This site on a helix-turn-helix protein from Lachnospiraceae posed a problem of mixed chemistry. Acidic and basic side chains lay close together among hydrophobic ones, so an antibody Fv had to pair opposite charges while covering the nonpolar surface between them. Every structure and binding outcome described here was computed, not measured.

Target: MQIEKYIADKITFLCEKRDISKYRLSQLSGISQSSLGRIMAQENLPSLITLEKICAALGVTLSQLFSGR

Starting Fv: VH: EVQLVESGGGLVQPGGSLRLSCAASGFPLPALSIHWVRQAPGKGLEWVASISGYDGHAYYADSVKGRFTISADTSKNTAYLQMNSLRAEDTAVYYCARLINGFGSSSPYNQDYWGQGTLVTVSS VL: DIQMTQSPSSLSASVGDRVTITCRASQSIGDDLAWYQQKPGKAPKLLIYSASTLQSGVPSRFSGSRSGTDFTLTISSLQPEDFATYYCQQYYSEPVTFGQGTKVEIK

Folding the sequences together gives this model.
Amino acid sequence: MQIEKYIADKITFLCEKRDISKYRLSQLSGISQSSLGRIMAQENLPSLITLEKICAALGVTLSQLFSGR
Amino acid sequence: EVQLVESGGGLVQPGGSLRLSCAASGFPLPALSIHWVRQAPGKGLEWVASISGYDGHAYYADSVKGRFTISADTSKNTAYLQMNSLRAEDTAVYYCARLINGFGSSSPYNQDYWGQGTLVTVSS
Amino acid sequence: DIQMTQSPSSLSASVGDRVTITCRASQSIGDDLAWYQQKPGKAPKLLIYSASTLQSGVPSRFSGSRSGTDFTLTISSLQPEDFATYYCQQYYSEPVTFGQGTKVEIK
């Protein structure tokens, strides 16, 4: 599985499990909705810094995000 | 399957109070964010309040802020809308709903859920 | 808050007609727009989300499109069961907001 797809799928799963909207993830993480949209469309590979912010907003670590890899 | 059922509507005088309930089945609260949306007779849909499933924070429309309180009781799988200082303009059918959340094109939860509504009439 | 300006407020049409309803957002919302159908005495029913994606079980005569901040719901061939009121709703930001509705009536 491509890393972009894996990241998008895991973020989507975590958001759905907690019922977090794209708007609220943007607010909690500080990542713009346009950047989140590109990451979720697999059009952009996020930096590790960006991914850490998303993980913190979702209450997981980078290790937990990649546990299925 | 998710189902939402509202109750608690009725006739109340201006300045009075009512508590609406939204009983949920097919998922545990707070796993879903719950919205209250109202519709005055012959009018359109107006968002009123929501409670986030992920952190329990509540949000309110300016027209109800300070008068209405949304909450959830996970032991009863029920969300509530406490309505105080009611006015004639609060007369409406009140729906509880789970709404689409911006991940819909890639989400297996691309399903909204609406109750059937409960009527609140505020009249002197 | 993001205002959703919906037009027309009502229209009359015959079975078989092509019907077009528009909704304009007061700012960019990307594709974060839903269309609902509501019949009297019933809760709204989701037709389209993400501007153009048909909800499961919704007939293919319904379609949605976006051009910038302008959104369109099209019914390609109106059926008797399609006489209802239609609402757009943005979910780009909180609070979510609805258009004022378009009533589709039998001519």

Numbering runs sequentially along each chain. Initially, heavy-chain S33, R98 and N101 converged on target D19, flanked by heavy-chain Y54 and F103, while the light chain met target K22, Y23, R24 and Q33. Each variant was built on the working design, the best so far, and compared with it.

## Variant 1

Carrying heavy-chain R98I and light-chain Y92G, the Fv was predicted to bind far worse. R98 had formed a salt bridge with target D19, and Y92 had lain against target Q33, hydrogen-bonding through its own backbone. Isoleucine offered no charge and glycine no ring; either loss could explain why no reliable complex emerged.

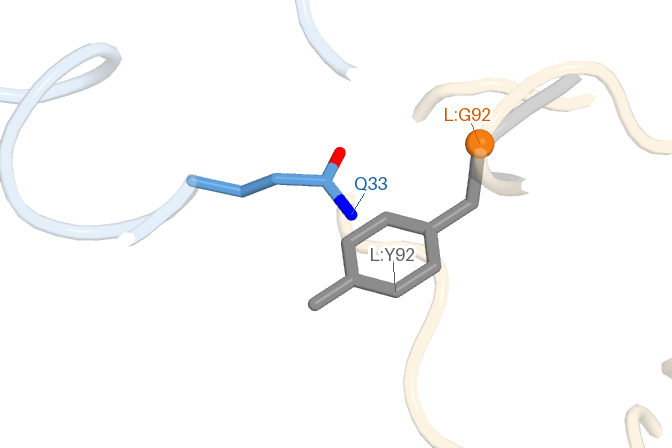
Light-chain Y92G beside target Q33, with the old side chain gray, the new one orange and target residues blue. In every panel, a dashed line is a polar contact in that particular model; the text goes by what most predictions agree on, which may be fewer bonds.

## Variant 2

The complex bearing heavy-chain Y54K and light-chain S93T was likely far looser, and its geometry was uncertain. Y54 had covered target R18, I20 and L28, and S93 had touched target Y23. Lysine, placing positive charge beside an arginine and hydrophobic residues, was a likelier culprit than the conservative threonine.

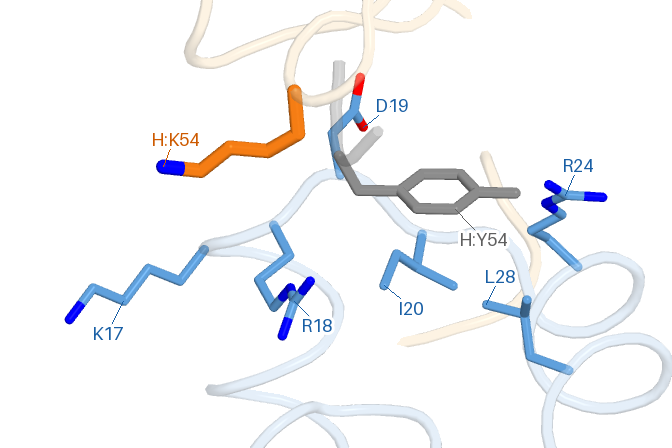
Heavy-chain Y54K near target R18, I20 and L28.

## Variant 3

With heavy-chain F103L and light-chain D32E, predicted affinity fell sharply, leaving no trustworthy placement. F103 had nestled among target C15, S21, K22 and M40, while D32 paired with K22. Both mutations preserved the general chemistry, suggesting that shape or reach mattered at one or both positions.

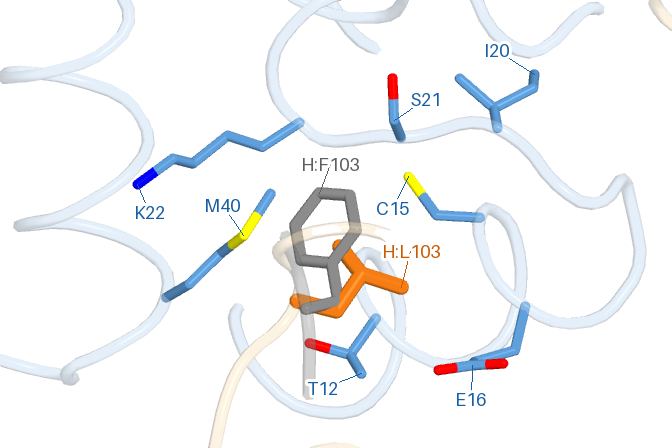
Heavy-chain F103L among target C15, S21, K22 and M40.

## Variant 4

After heavy-chain Y54P/D55N, modelled binding deteriorated severely, with no dependable arrangement of the chains. D55 had made no persistent contact, so suspicion fell on proline, which removed the ring from target R18, I20 and L28 and constrained the CDR-H2 backbone.

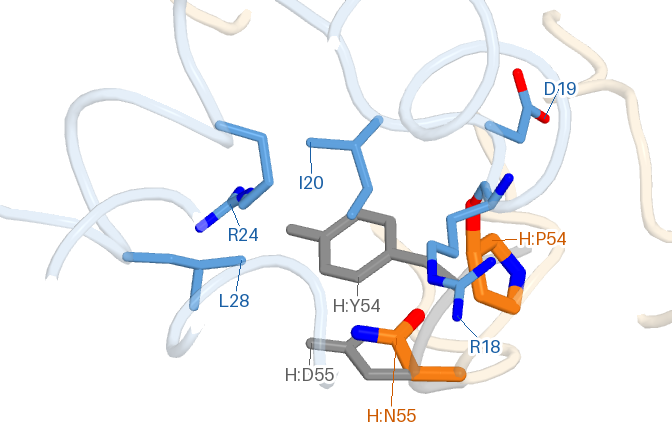
Heavy-chain Y54P/D55N near target R18, I20, R24 and L28.

## Variant 5

Adding heavy-chain G102S/Y109R was expected to tighten binding, and this became the working design. Serine brushed target S21, K22 and Y23, where glycine had grazed only K22. Arginine gave up the tyrosine's contact with target E16 without finding a steady partner, and heavy-chain N101 lost its backbone hydrogen bond to target K22. These contacts did not explain the gain.

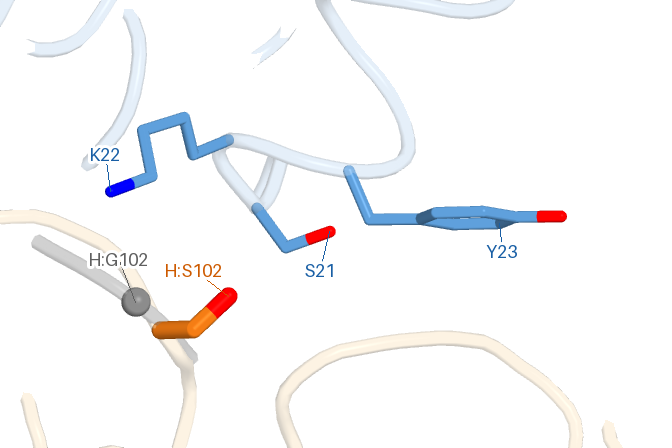
Heavy-chain G102S beside target S21, K22 and Y23.

## Variant 6

In terms of predicted binding, heavy-chain A31S/L32M with light-chain G30D was an improvement, and all three were kept. Like their predecessors, S31 only skimmed target K17, R18 and D19, and M32 only D19. Light-chain D30, however, formed a salt bridge with target K22, where glycine had made no lasting contact. That pairing was the most plausible contributor, although it was never tested alone.

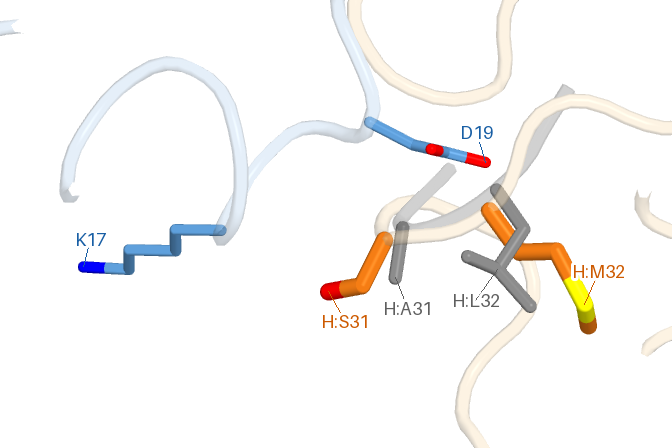
Heavy-chain A31S/L32M beside target K17 and D19.

## Variant 7

Carrying heavy-chain G104S/S105K, the Fv was predicted to bind better and became the working design. Position 104 remained marginal to target E16, but K105, replacing an unengaged serine, lay against target T12 and hydrogen-bonded to E16 through its backbone. Elsewhere, heavy-chain Y54 gained contact with target L28, and heavy-chain D55 and H57 engaged target R24, which lost a salt bridge to light-chain E94. The benefit may have come from this broader resettling.

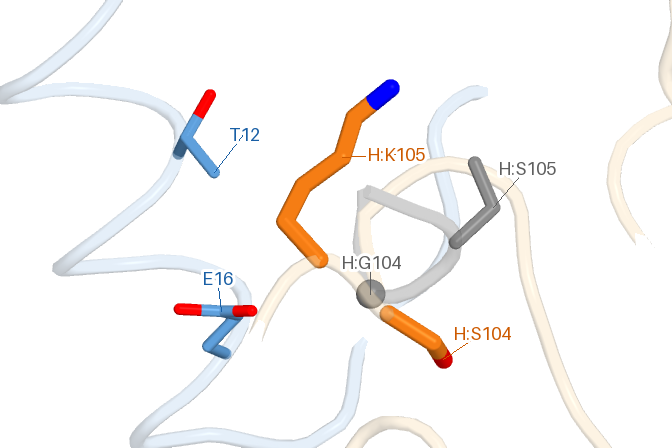
Heavy-chain G104S/S105K near target T12 and E16, with the old binder laid onto the new pose.

## Variant 8

The complex bearing heavy-chain Y54R/D55S/N101G was likely far looser and could not be modelled reliably. By then, Y54 also hydrogen-bonded to the backbone of target A57, L58 and G59, D55 paired with target R24, and N101 hydrogen-bonded to target D19. The ring, acid and amide disappeared together, so their costs could not be separated.

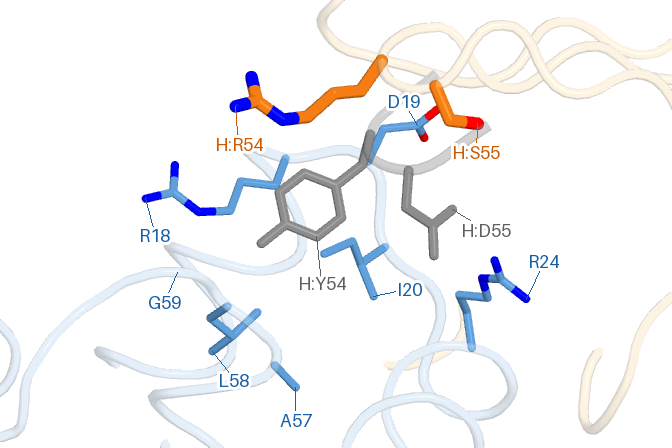
Heavy-chain Y54R/D55S near target R18, I20, R24 and A57 to G59.

## Variant 9

With heavy-chain R98W/S106E, predicted affinity declined. Tryptophan still touched and hydrogen-bonded to target D19 but could not replace the salt bridge, while E106 lost the serine's backbone hydrogen bond to target E16, perhaps through repulsion between the acids. Heavy-chain F103 also withdrew from target I11 and L25.

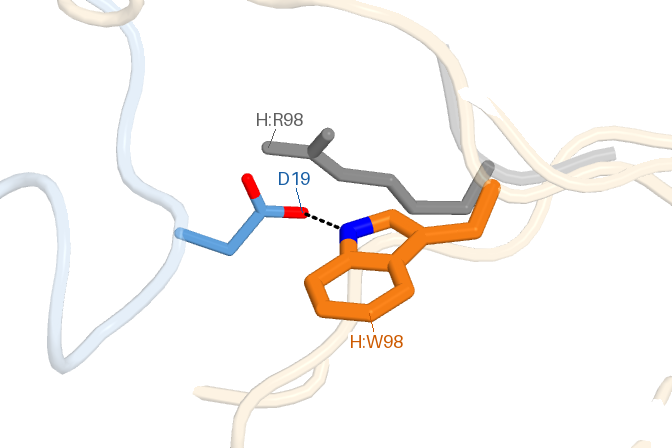
Heavy-chain R98W beside target D19.

## Variant 10

After light-chain Y92F/E94Y, modelled binding deteriorated. Both residues kept their partners, target Q33 and Y23 respectively, so the local contacts explained little. Further away, heavy-chain Y59 switched its hydrogen bond from target R24 to Q27, and heavy-chain S102 lost one to the backbone of target K22.

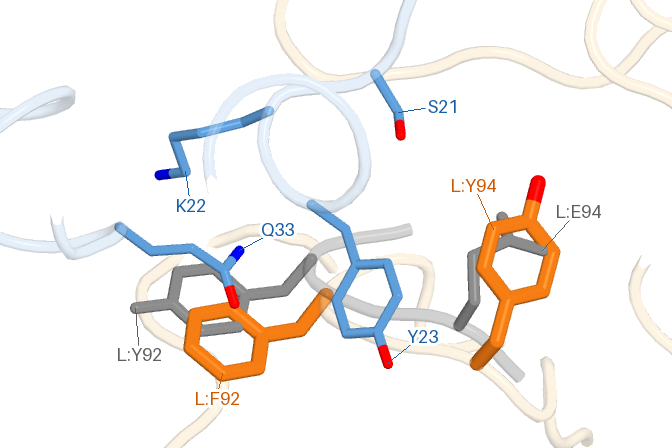
Light-chain Y92F/E94Y near target S21, K22, Y23 and Q33.

## Variant 11

Adding heavy-chain S52R/D55R was expected to weaken binding greatly, and no convincing complex emerged. S52 had just grazed target I20, and D55 had paired with target R24. Two bulky cations probably crowded this corner and turned attraction to R24 into repulsion.

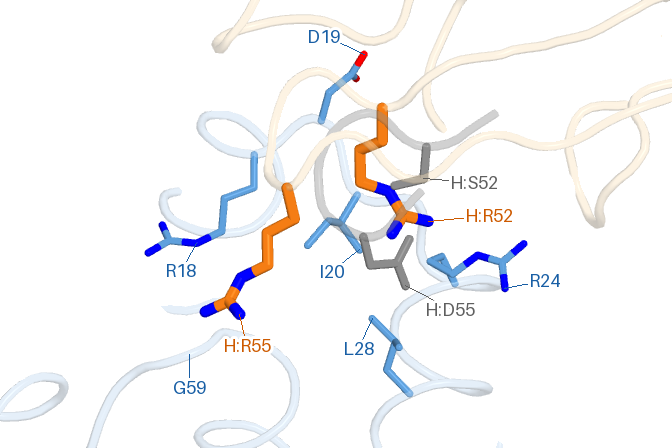
Heavy-chain S52R/D55R near target I20 and R24.

## Variant 12

In terms of predicted binding, heavy-chain P30F/N101G was a large step backward. P30 had brushed target R18, while N101 had hydrogen-bonded to target D19 and rested against S21; neither replacement held a contact. Heavy-chain Y54 also left target I20, L28 and A57, and new polar contacts elsewhere apparently did not compensate.

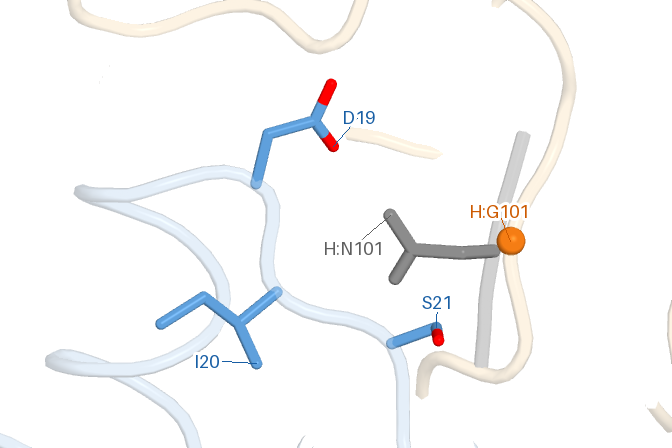
Heavy-chain N101G near target D19, I20 and S21.

## Variant 13

Carrying heavy-chain S33R/R98H and light-chain D32R, the Fv was predicted to bind far worse, with no well-defined position on the target. S33 had hydrogen-bonded to target D19 through both backbone and side chain, a close fit that arginine probably disrupted. Mostly neutral histidine was a poor substitute in the D19 salt bridge, and R32 risked repelling target K22, which D32 by then only skimmed.

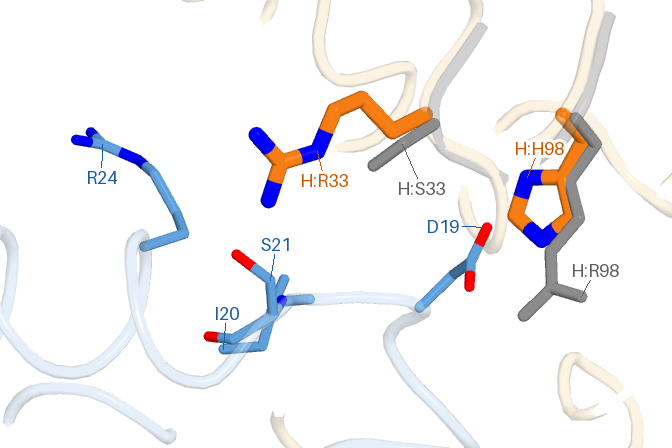
Heavy-chain S33R/R98H near target D19, I20, S21 and R24, with the variant laid onto the earlier design's pose.

## Variant 14

The complex bearing heavy-chain R98K and light-chain Y92F was likely looser. Lysine preserved the salt bridge to target D19, and phenylalanine the contacts with target Q33, yet heavy-chain Y54, Y59 and K105 lost touch with target L28, Y23 and T12, respectively. Arginine's geometry or tyrosine's hydroxyl may have helped seat the Fv.

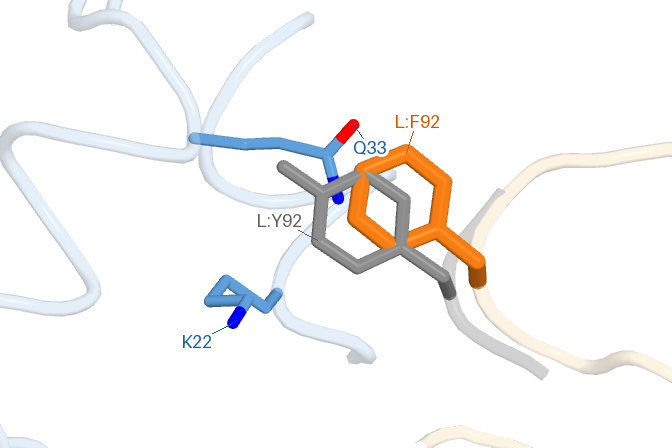
Light-chain Y92F near target K22 and Q33.

## Variant 15

With heavy-chain H57Y and light-chain E94P, predicted affinity was about the same, and the working design was retained. Tyrosine lay against target R24 as histidine had, and proline kept the contact with target Y23. Heavy-chain Y59 moved from target R24 to Q27, as in variant 10, so that shift need not be costly.

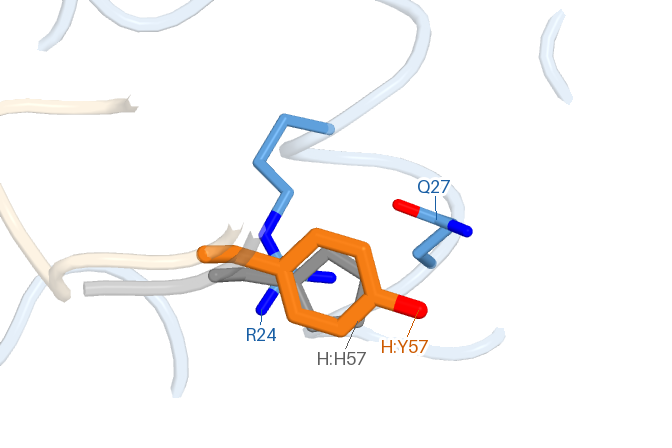
Heavy-chain H57Y near target R24 and Q27.

## Variant 16

After heavy-chain S33K and light-chain E94R, modelled binding deteriorated severely, and no credible complex was obtained. S33 had hydrogen-bonded to target D19, and E94 had touched target Y23. Lysine may have been too long for the serine's place despite its complementary charge, while arginine brought positive charge near target R24.

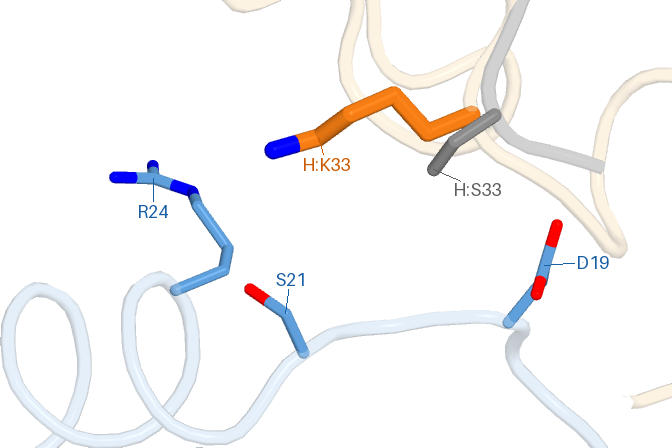
Heavy-chain S33K near target D19, S21 and R24, with the variant laid onto the earlier design's pose.

## The final design and what the site favors

The best design was variant 7, combining heavy-chain A31S/L32M/G102S/G104S/S105K/Y109R with light-chain G30D. Its interface was confidently modelled, and it was predicted to bind far better than the starting Fv.

Final Fv: VH: EVQLVESGGGLVQPGGSLRLSCAASGFPLPSMSIHWVRQAPGKGLEWVASISGYDGHAYYADSVKGRFTISADTSKNTAYLQMNSLRAEDTAVYYCARLINSFSKSSPRNQDYWGQGTLVTVSS VL: DIQMTQSPSSLSASVGDRVTITCRASQSIDDDLAWYQQKPGKAPKLLIYSASTLQSGVPSRFSGSRSGTDFTLTISSLQPEDFATYYCQQYYSEPVTFGQGTKVEIK

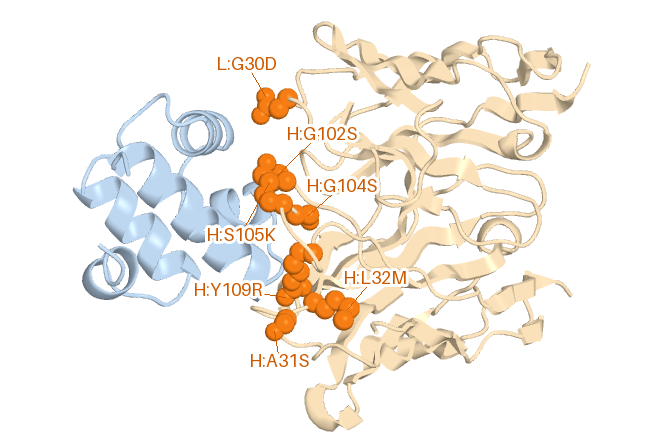
The whole final complex, with the target pale blue, the Fv pale orange and side chains that differ from the start as orange spheres.

The predictions favored surrounding target D19 with a small hydroxyl at heavy-chain 33, an amide at 101 and arginine at 98. Heavy-chain R109, initially unengaged, ultimately added its own salt bridge to D19. On either side they favored aromatic rings: heavy-chain Y54 over target R18, I20, L28 and L58, and heavy-chain F103 against the patch including target I11, C15, L25 and M40.

Acids suited the target's basic residues, with light-chain D30 facing K22 and heavy-chain D55 facing R24. Heavy-chain K105 and S106 held target E16 through their backbones, and light-chain Y92 covered target Q33. Heavy-chain 57 and light-chain 94 tolerated some change.

The predictions argued against cations near target K22 or R24, long side chains at heavy-chain 33, an acid beside target E16, and removing the central rings or the partners of D19. Because mutations always came in groups, these preferences remained inferences about individual positions.